# Tuning a nanobody against a polyketide cyclase

Polyketide cyclase target: MSRYGKRKTYEIRRNRWRIFMLNEINWPHDYLPGFTDNFASNEVIVRGINAEETFANLIDTSIWPTYYSNVADVEFDNTEGTKLAPDTRFRFKTFGFPIEAEITEFEAPHDGQPGRLAWHGWAEGDAEHRLDVIHAWLIEDLSEGRVRILTQESQKGKPAAELHEDPKDPMNIGHQEWVRGLAATVLAAHQA

Starting nanobody: QVQLQESGGGVVGPGGSLRLACAFSGRGARRMPMAWFRQTPGEERDFVAAINFFDGVTSYGDFVEGRFTITRDNAKNTVNLQMNFLKPEDTADYYCAASWNINIRKRPYYWGQGTQVTVSS

Folding the sequences together gives this model.
């Protein structure tokens, strides 16, 4: 190593924190967090599992009720399967809503890139009952055998504003159960 | 902001009946699963009955044995528990509960103050 250039550069790098950049969920304009009626962001980082196996367990809706208590009655429109895929149209019940859903983003983890899953969700009704959301997931391998599981939801409608105003923060509490349950389920399967 | 207030408790002889009412208010309460729990001193709260908003499906704790009926009237903002064929072991404080989680049995988040039911010979 060159003494004159490397010594100065080496000292600066030795005395600095390493900058760490995480991938982000990309939001369409109409659902930009902060401009909708409710937003939640939930995350876990765990060791001992990987993004590929985590994504596989996320897209299998048949096991959702085994690790997330706030989901019921998952049904698919056009297929006999239980696994999400591009353009899947499905429905389920959560937070007191019968949600209609359509997959809008589906990328399995590959080539060092994160897994991404998102759906447009809605509940039909008048102005007092209508709900319109995007729920998005990002799952990525990090250094040192860690995986990051991120889920975010941005919601429009009067029912969304009611969730936002609730001081118990129900969407964040619920979605934290979801991400922790997914991680625990994958870890248990990995060790079996 | 969700508020629950129980009423209708009292003293009754074995085999008697009582009707509990829970008045609920607050934004979004009409869309929440509602439930009744009960508690005797020194014990955990026991699940009694629940009713969903969107399909009206009901569920009951095993000890109910068909004796109780939960009903819901969103026009009056009430949830009721009709209790028939009461036994001394039904003596407890009865609590109304609500949740934004569809699994209210595991995740009750809002509670009333309770109403006492005493079944005495």
């Amino acid at each position: 190593m060159s003494r004159y250039g490397k010594r100065k550069t080496y000292e600066i790098r030795r005395n600095r924190w390493r900058i760490f950049m995480l991938n982000e969920i990309n939001w369409p304009h109409d659902y930009l967090p902060g401009f909708t009626d409710n937003f939640a962001s939930n995350e876990v980082i765990v060791r001992g599992i990987n993004a590929e196996e985590t994504f596989a367990n996320l897209i299998d809706t048949s096991i959702w009720p085994t690790y997330y208590s706030n989901v019921a009655d998952v049904e698919f429109d056009n297929t006999e399967g239980t696994k999400l895929a591009p353009d899947t149209r499905f429905r389920f019940k959560t937070f007191g809503f019968p949600i209609e859903a359509e997959i809008t983003e589906f990328e399995a983890p590959h080539d060092g890139q994160p897994g991404r899953l998102a759906w447009h969700g809605w509940a039909e009704g008048d102005a007092e009952h209508r709900l319109d959301v995007i729920h998005a997931w990002l799952i990525e391998d990090l250094s040192e055998g860690r995986v990051r599981i991120l889920t975010q939801e941005s919601q429009k409608g009067k029912p969304a504003a009611e969730l936002h105003e609730d001081p118990k923060d129900p969407m964040n509490i619920g979605h934290q159960e979801w991400v922790r349950g997914l991680a625990a389920t994958v870890l248990a399967a990995h060790q079996a | 902001q969700v508020q629950l207030q129980e009423s209708g408790g009292g003293v009754v002889g074995p085999g008697g009946s009582l009707r509990l009412a829970c008045a609920f208010s607050g934004r979004g309460a009409r869309r929440m699963p509602m439930a009744w729990f009960r508690q005797t001193p020194g014990e955990e709260r026991d699940f009694v009955a629940a009713i969903n908003f969107f399909d009206g499906v009901t569920s009951y704790g095993d000890f109910v044995e068909g004796r109780f009926t939960i009903t819901r009237d969103n026009a009056k903002n009430t949830v009721n528990l009709q209790m028939n064929f009461l036994k001394p072991e039904d003596t407890a404080d009865y609590y109304c509960a609500a949740s934004w989680n569809i699994n209210i049995r595991k995740r009750p988040y809002y509670w009333g103050q309770g109403t006492q039911v005493t079944v005495s010979s």

The site combines a hydrophobic patch around target F95, F97 and P98, a polar loop at S69 and N70, and acidic E128, E162, E165 and D166 interspersed with lysines. All three of the binder's CDR loops touch it. Numbering is sequential along each chain, and edits always refer to the binder. Structures and outcomes alike are computed, not measured, and reflect how a model rates each variant's interface.

## Round 1

What happens with W100M and N103K in CDR3?

The pair is strongly disfavored by the calculation. Binder W100 originally rests against target F95, P170 and I173, and binder N103 against target S69. Afterward the model cannot place the nanobody reliably. Losing the large indole is a plausible cause, though the lysine may contribute.

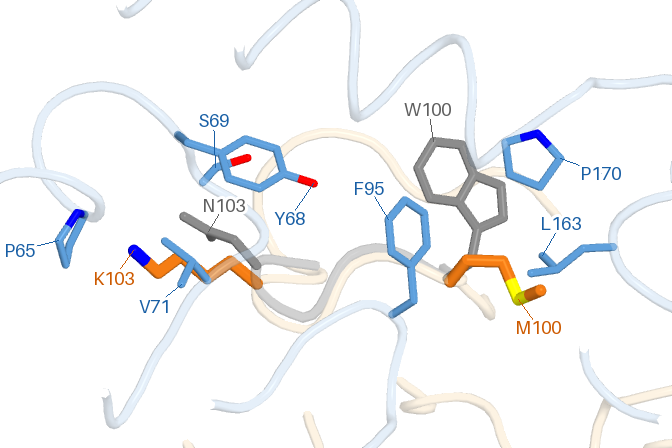
W100M and N103K near target S69, F95 and P170, with old side chains gray, new ones orange and target residues blue. The close-ups each come from a single predicted structure, whose polar contacts are dashed; the text follows the consensus of the predictions, so the two can differ.

## Round 2

How do F54I, R107K and Y110Q compare with the start?

They are predicted to be neutral and are not kept. In CDR2, I54 adds target F97 and P98 to the contact with G96. In CDR3, K107 trades a salt bridge with target E177 for contact with S69, and Q110 loses the hydrogen bond to target D166. Gains and losses may cancel.

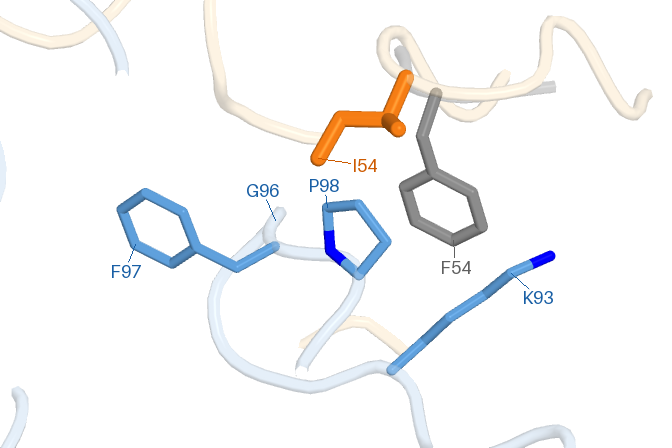
F54I beside target G96, F97 and P98.

## Round 3

What follows from R31Y in CDR1 and F53Y in CDR2?

A predicted gain makes this the running best. Binder Y31 gives up the salt bridge to target E162, but lies against F97, P159 and E162 and keeps the hydrogen bond to E128's backbone. Binder Y53 reaches target H129, whereas the phenylalanine had no stable partner. Either edit's added packing could be responsible.

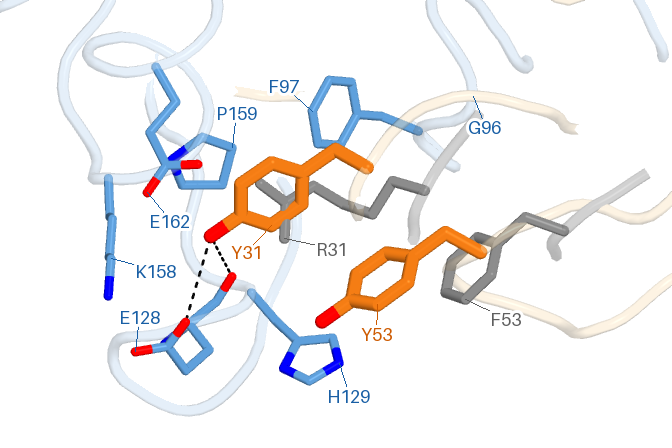
R31Y and F53Y with target F97, E128, H129, P159 and E162.

## Round 4

How do the CDR3 edits Y109K and Y110D fare?

The variant ranks lower. Binder D110 forms a salt bridge with target K168 but loses tyrosine's hydrogen bond to target D166. Binder K109 only grazes target K168, on which its predecessor rested. The new ion pair may not repay the lost aromatic contacts.

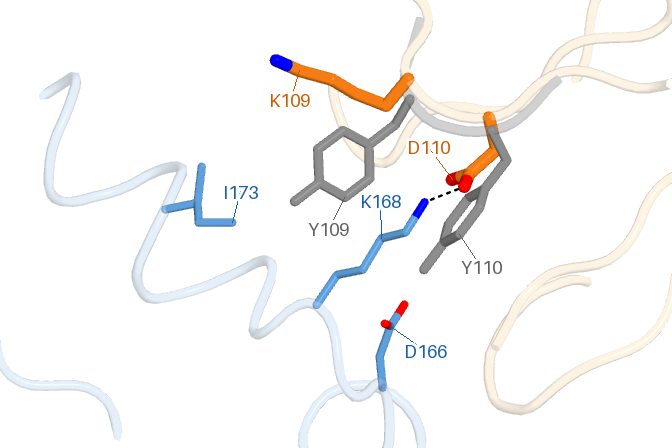
Y109K and Y110D near target D166, K168 and I173.

## Round 5

What is the effect of F54Y and N101H?

They are predicted to weaken binding. Binder Y54 gains target A123 and a hydrogen bond to E124's backbone, but leaves G96 and H129. Binder H101 retains the hydrogen bond to target S69, while binder N103 and R107 stop packing there. These losses may outweigh the new bond.

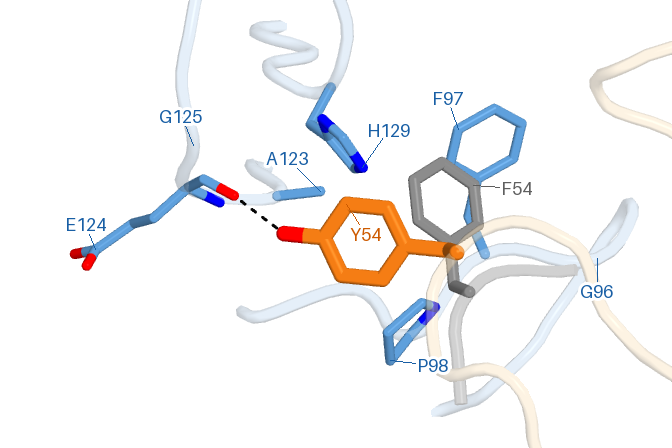
F54Y among target F97, P98, A123, E124 and H129.

## Round 6

What if F54Y and N101H come with Y109D?

The trio ranks higher and becomes the running best. Only Y109D separates it from round 5, so that edit makes the difference in this background. An acid should suit neighboring target K168, although D109 simply touches it, as the tyrosine did. The benefit may be indirect: binder Y54 now hydrogen-bonds to target H129's backbone, and binder W100 exchanges target I173 and G174 for F97, L163 and a hydrogen bond to D166.

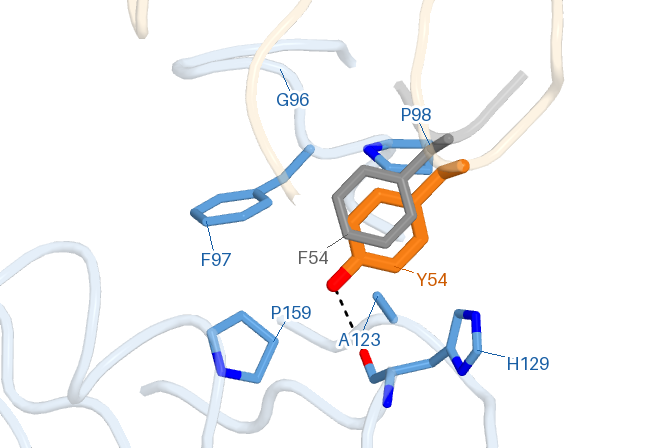
F54Y with target F97, P98 and H129.

## Round 7

Where do R27M and Y110R leave the design?

They bring a predicted loss. In CDR1, M27 touches target E162 and E165 but cannot keep the salt bridge to E165. Binder R110 turns the hydrogen bond with target D166 into a salt bridge, yet puts positive charge beside target K168. The lost bridge, the repulsion or both may be costly.

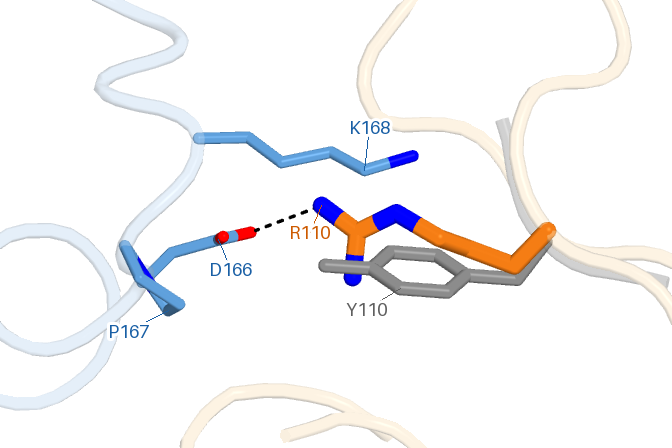
Y110R beside target D166, P167 and K168.

## Round 8

How does the calculation treat Y53V and R107Y?

It favors them, and both enter the running best. Binder V53 drops the hydrogen bond and packing with target H129, while binder Y31 settles against target E128 and H129. Binder Y107 leans on target S69, replacing a hydrogen bond there and a salt bridge to E177. Losing polar bonds does not readily explain a gain, though better seating of binder Y31 might.

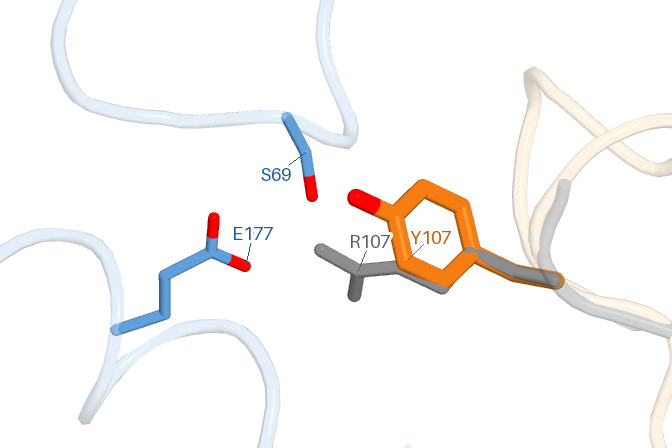
R107Y with target S69 and E177.

## Round 9

What comes of restoring starting residues through Y31R, Y54F and H101N?

The predicted loss is large. Binder R31 regains its salt bridge to target E162 but leaves H129 and K158. Binder F54 loses the hydrogen bond to target H129's backbone, while binder N101 keeps the one to target S69. This suggests that the tyrosines around target H129 matter, though neither is isolated.

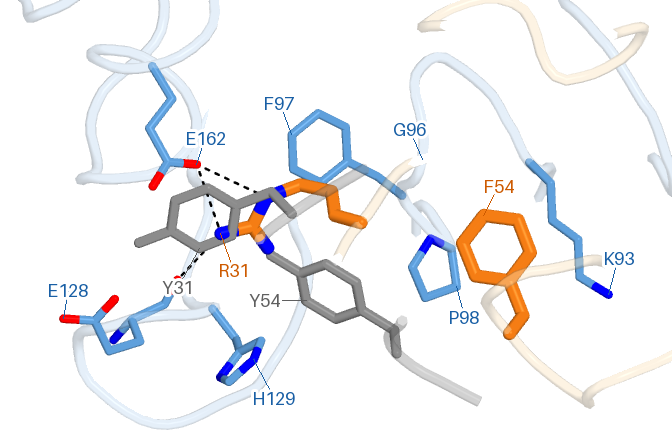
Y31R and Y54F near target F97, E128, H129 and E162.

## Round 10

What do R30D and Y54Q do?

Together they are predicted to be deleterious. Binder R30 forms salt bridges with target E128 and E162, whereas D30, probably repelled by those acids, finds no lasting partner. Binder Q54 still touches target F97 and P98 but loses H129. Either edit could account for the result.

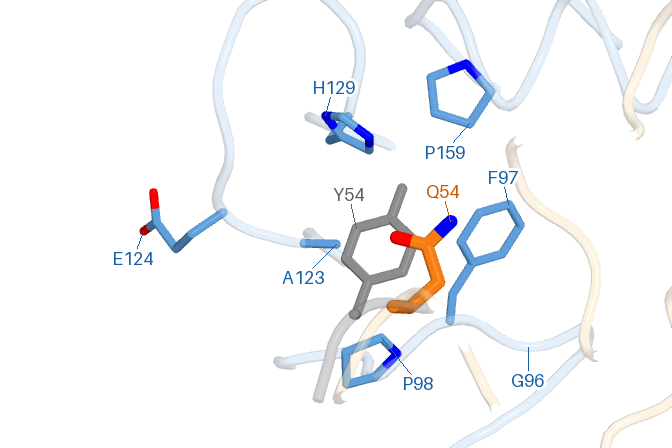
Y54Q among target G96, F97, P98 and H129.

## Round 11

How does Y31R fare alongside Y110A?

The variant ranks far lower. Binder R31 makes salt bridges to target E128 and E162, but again leaves H129 and K158. The small binder A110 loses target D166 and K168. Extra charge pairing apparently cannot compensate for removing both rings.

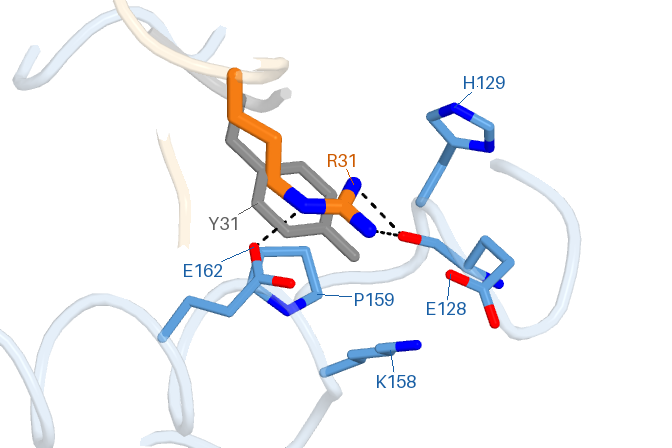
Y31R with target E128, H129, K158 and E162.

## Round 12

What results from G28H, H101F and Y110D?

They are predicted to weaken binding greatly. Binder H28 keeps glycine's backbone hydrogen bond to target E162. Binder F101, with no polar side-chain atoms, leaves target S69 for F95, P170, I173 and G174. Binder D110 again swaps the bond to target D166 for a salt bridge with K168. The lost hydrogen bonds are plausible causes, as is added bulk in CDR1.

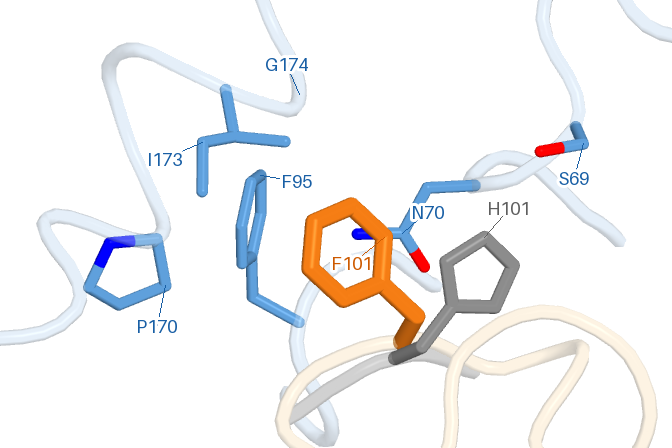
H101F near target S69, N70, F95 and I173.

## Round 13

What changes with Y31F and P33I in CDR1?

The ranking is about the same, so the running best stands. Binder F31 loses the hydrogen bond to target E128's backbone but keeps all the ring's packing partners. Binder I33 touches target G96, as proline did. The ring at binder position 31 thus seems more important than its hydroxyl.

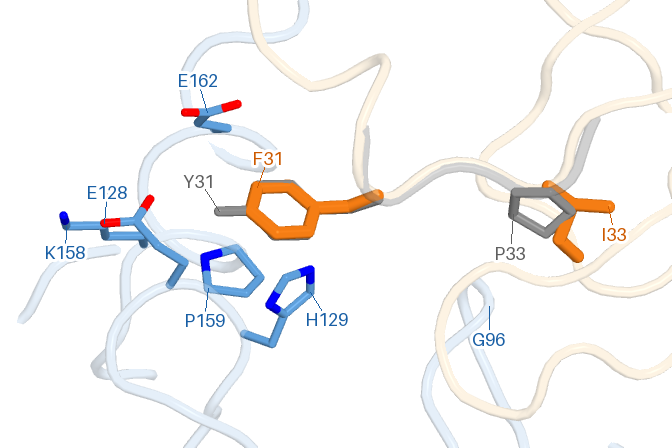
Y31F and P33I with target G96, E128, H129 and P159.

## Round 14

How do M34Y and H101N affect the prediction?

They are predicted to be neutral and are not carried forward. Neither side chain at binder position 34 engages the target consistently. Binder N101 preserves the hydrogen bond to target S69 and contact with N70. Asparagine appears adequate, which points further toward the tyrosines in round 9.

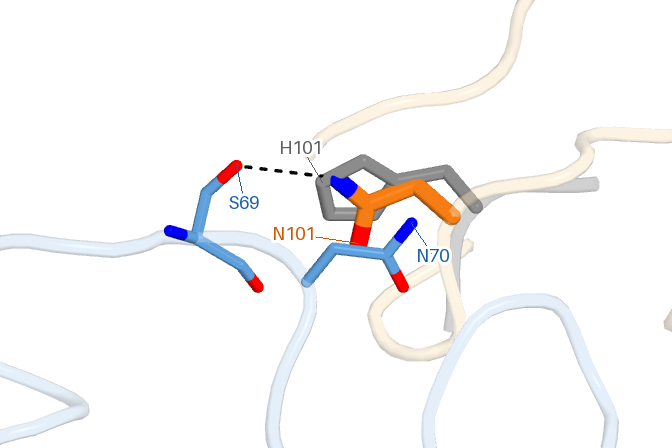
H101N beside target S69 and N70.

## Round 15

What happens when G28N accompanies H101F?

The calculation strongly disfavors the pair. Binder N28 still hydrogen-bonds to target E162, but binder F101 again leaves target S69 for the hydrophobic surface near F95. The nanobody shifts, breaking salt bridges from binder R27 to target E165 and binder R30 to target E128. Phenylalanine may pull it out of place, but the glycine is also gone.

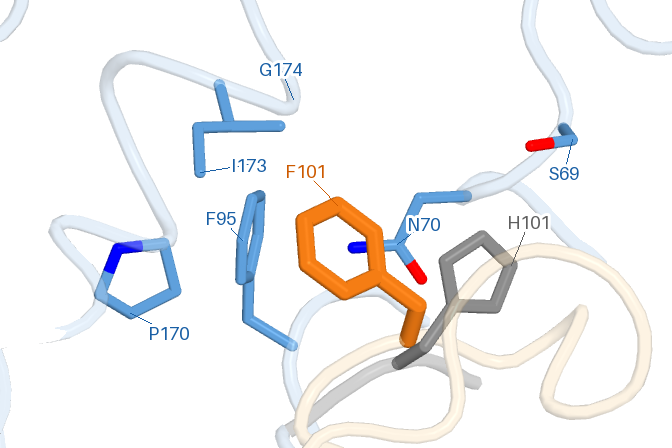
H101F with target S69, F95, P170 and I173.

## Round 16

Where do G28Y and Y110E rank?

They rank far below the running best. Binder Y28 lies along target E162, D166 and P167 but loses the backbone hydrogen bond to E162. Binder E110 pairs with target K168 and gives up D166. Glycine may permit a loop shape that larger residues disturb, and an acid may sit poorly near target D166.

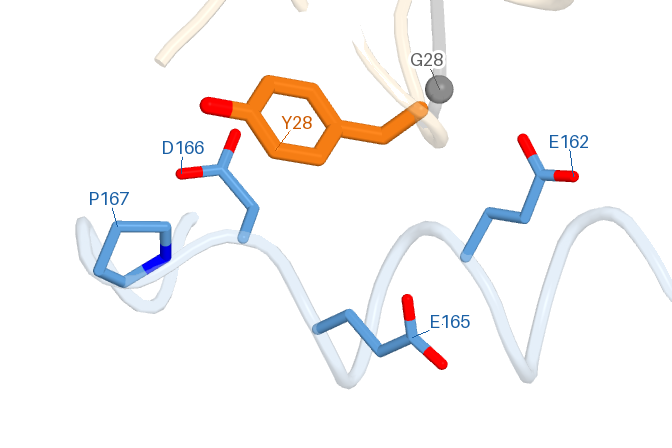
G28Y near target E162, E165, D166 and P167.

## The resulting design

The best design comes from round 8 and ranks far above the start. Its net edits are R31Y, F53V, F54Y, N101H, R107Y and Y109D.

Its sequence: QVQLQESGGGVVGPGGSLRLACAFSGRGARYMPMAWFRQTPGEERDFVAAINVYDGVTSYGDFVEGRFTITRDNAKNTVNLQMNFLKPEDTADYYCAASWHINIRKYPDYWGQGTQVTVSS

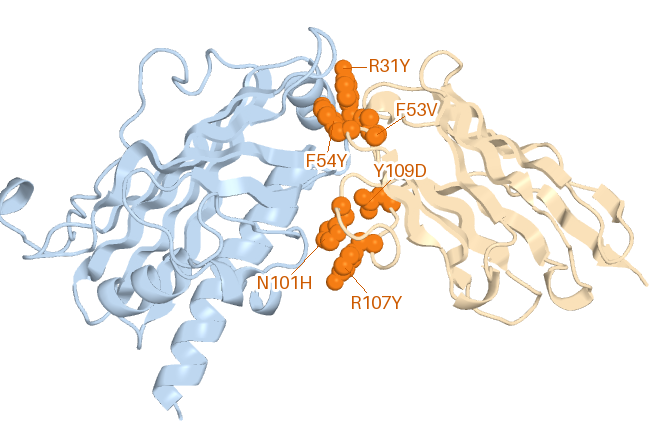
The final complex, with the target pale blue, the binder pale orange and side chains that differ from the start as orange spheres.

## What this target wants from a binder

Because edits come in groups, most preferences are inferences. In CDR1, the predictions favor an aromatic ring at 31 against target E128, H129 and P159, arginines at 27 and 30 facing the target's glutamates, and glycine at 28. In CDR2, they favor Y54 when it can bond to target H129's backbone while covering F97 and P98.

In CDR3, they favor W100 on the target's hydrophobic surface, histidine or asparagine at 101 to bond with target S69, D109 beside target K168, and Y110 spanning target D166 and K168. Binder D55 and I102 also contact target K93, but go untested.

The predictions argue against combinations that remove binder W100, enlarge G28, put phenylalanine at 101, return arginine to 31 or place a charge at 110. A new salt bridge is no assurance of a predicted gain here, especially when it costs a well-seated ring.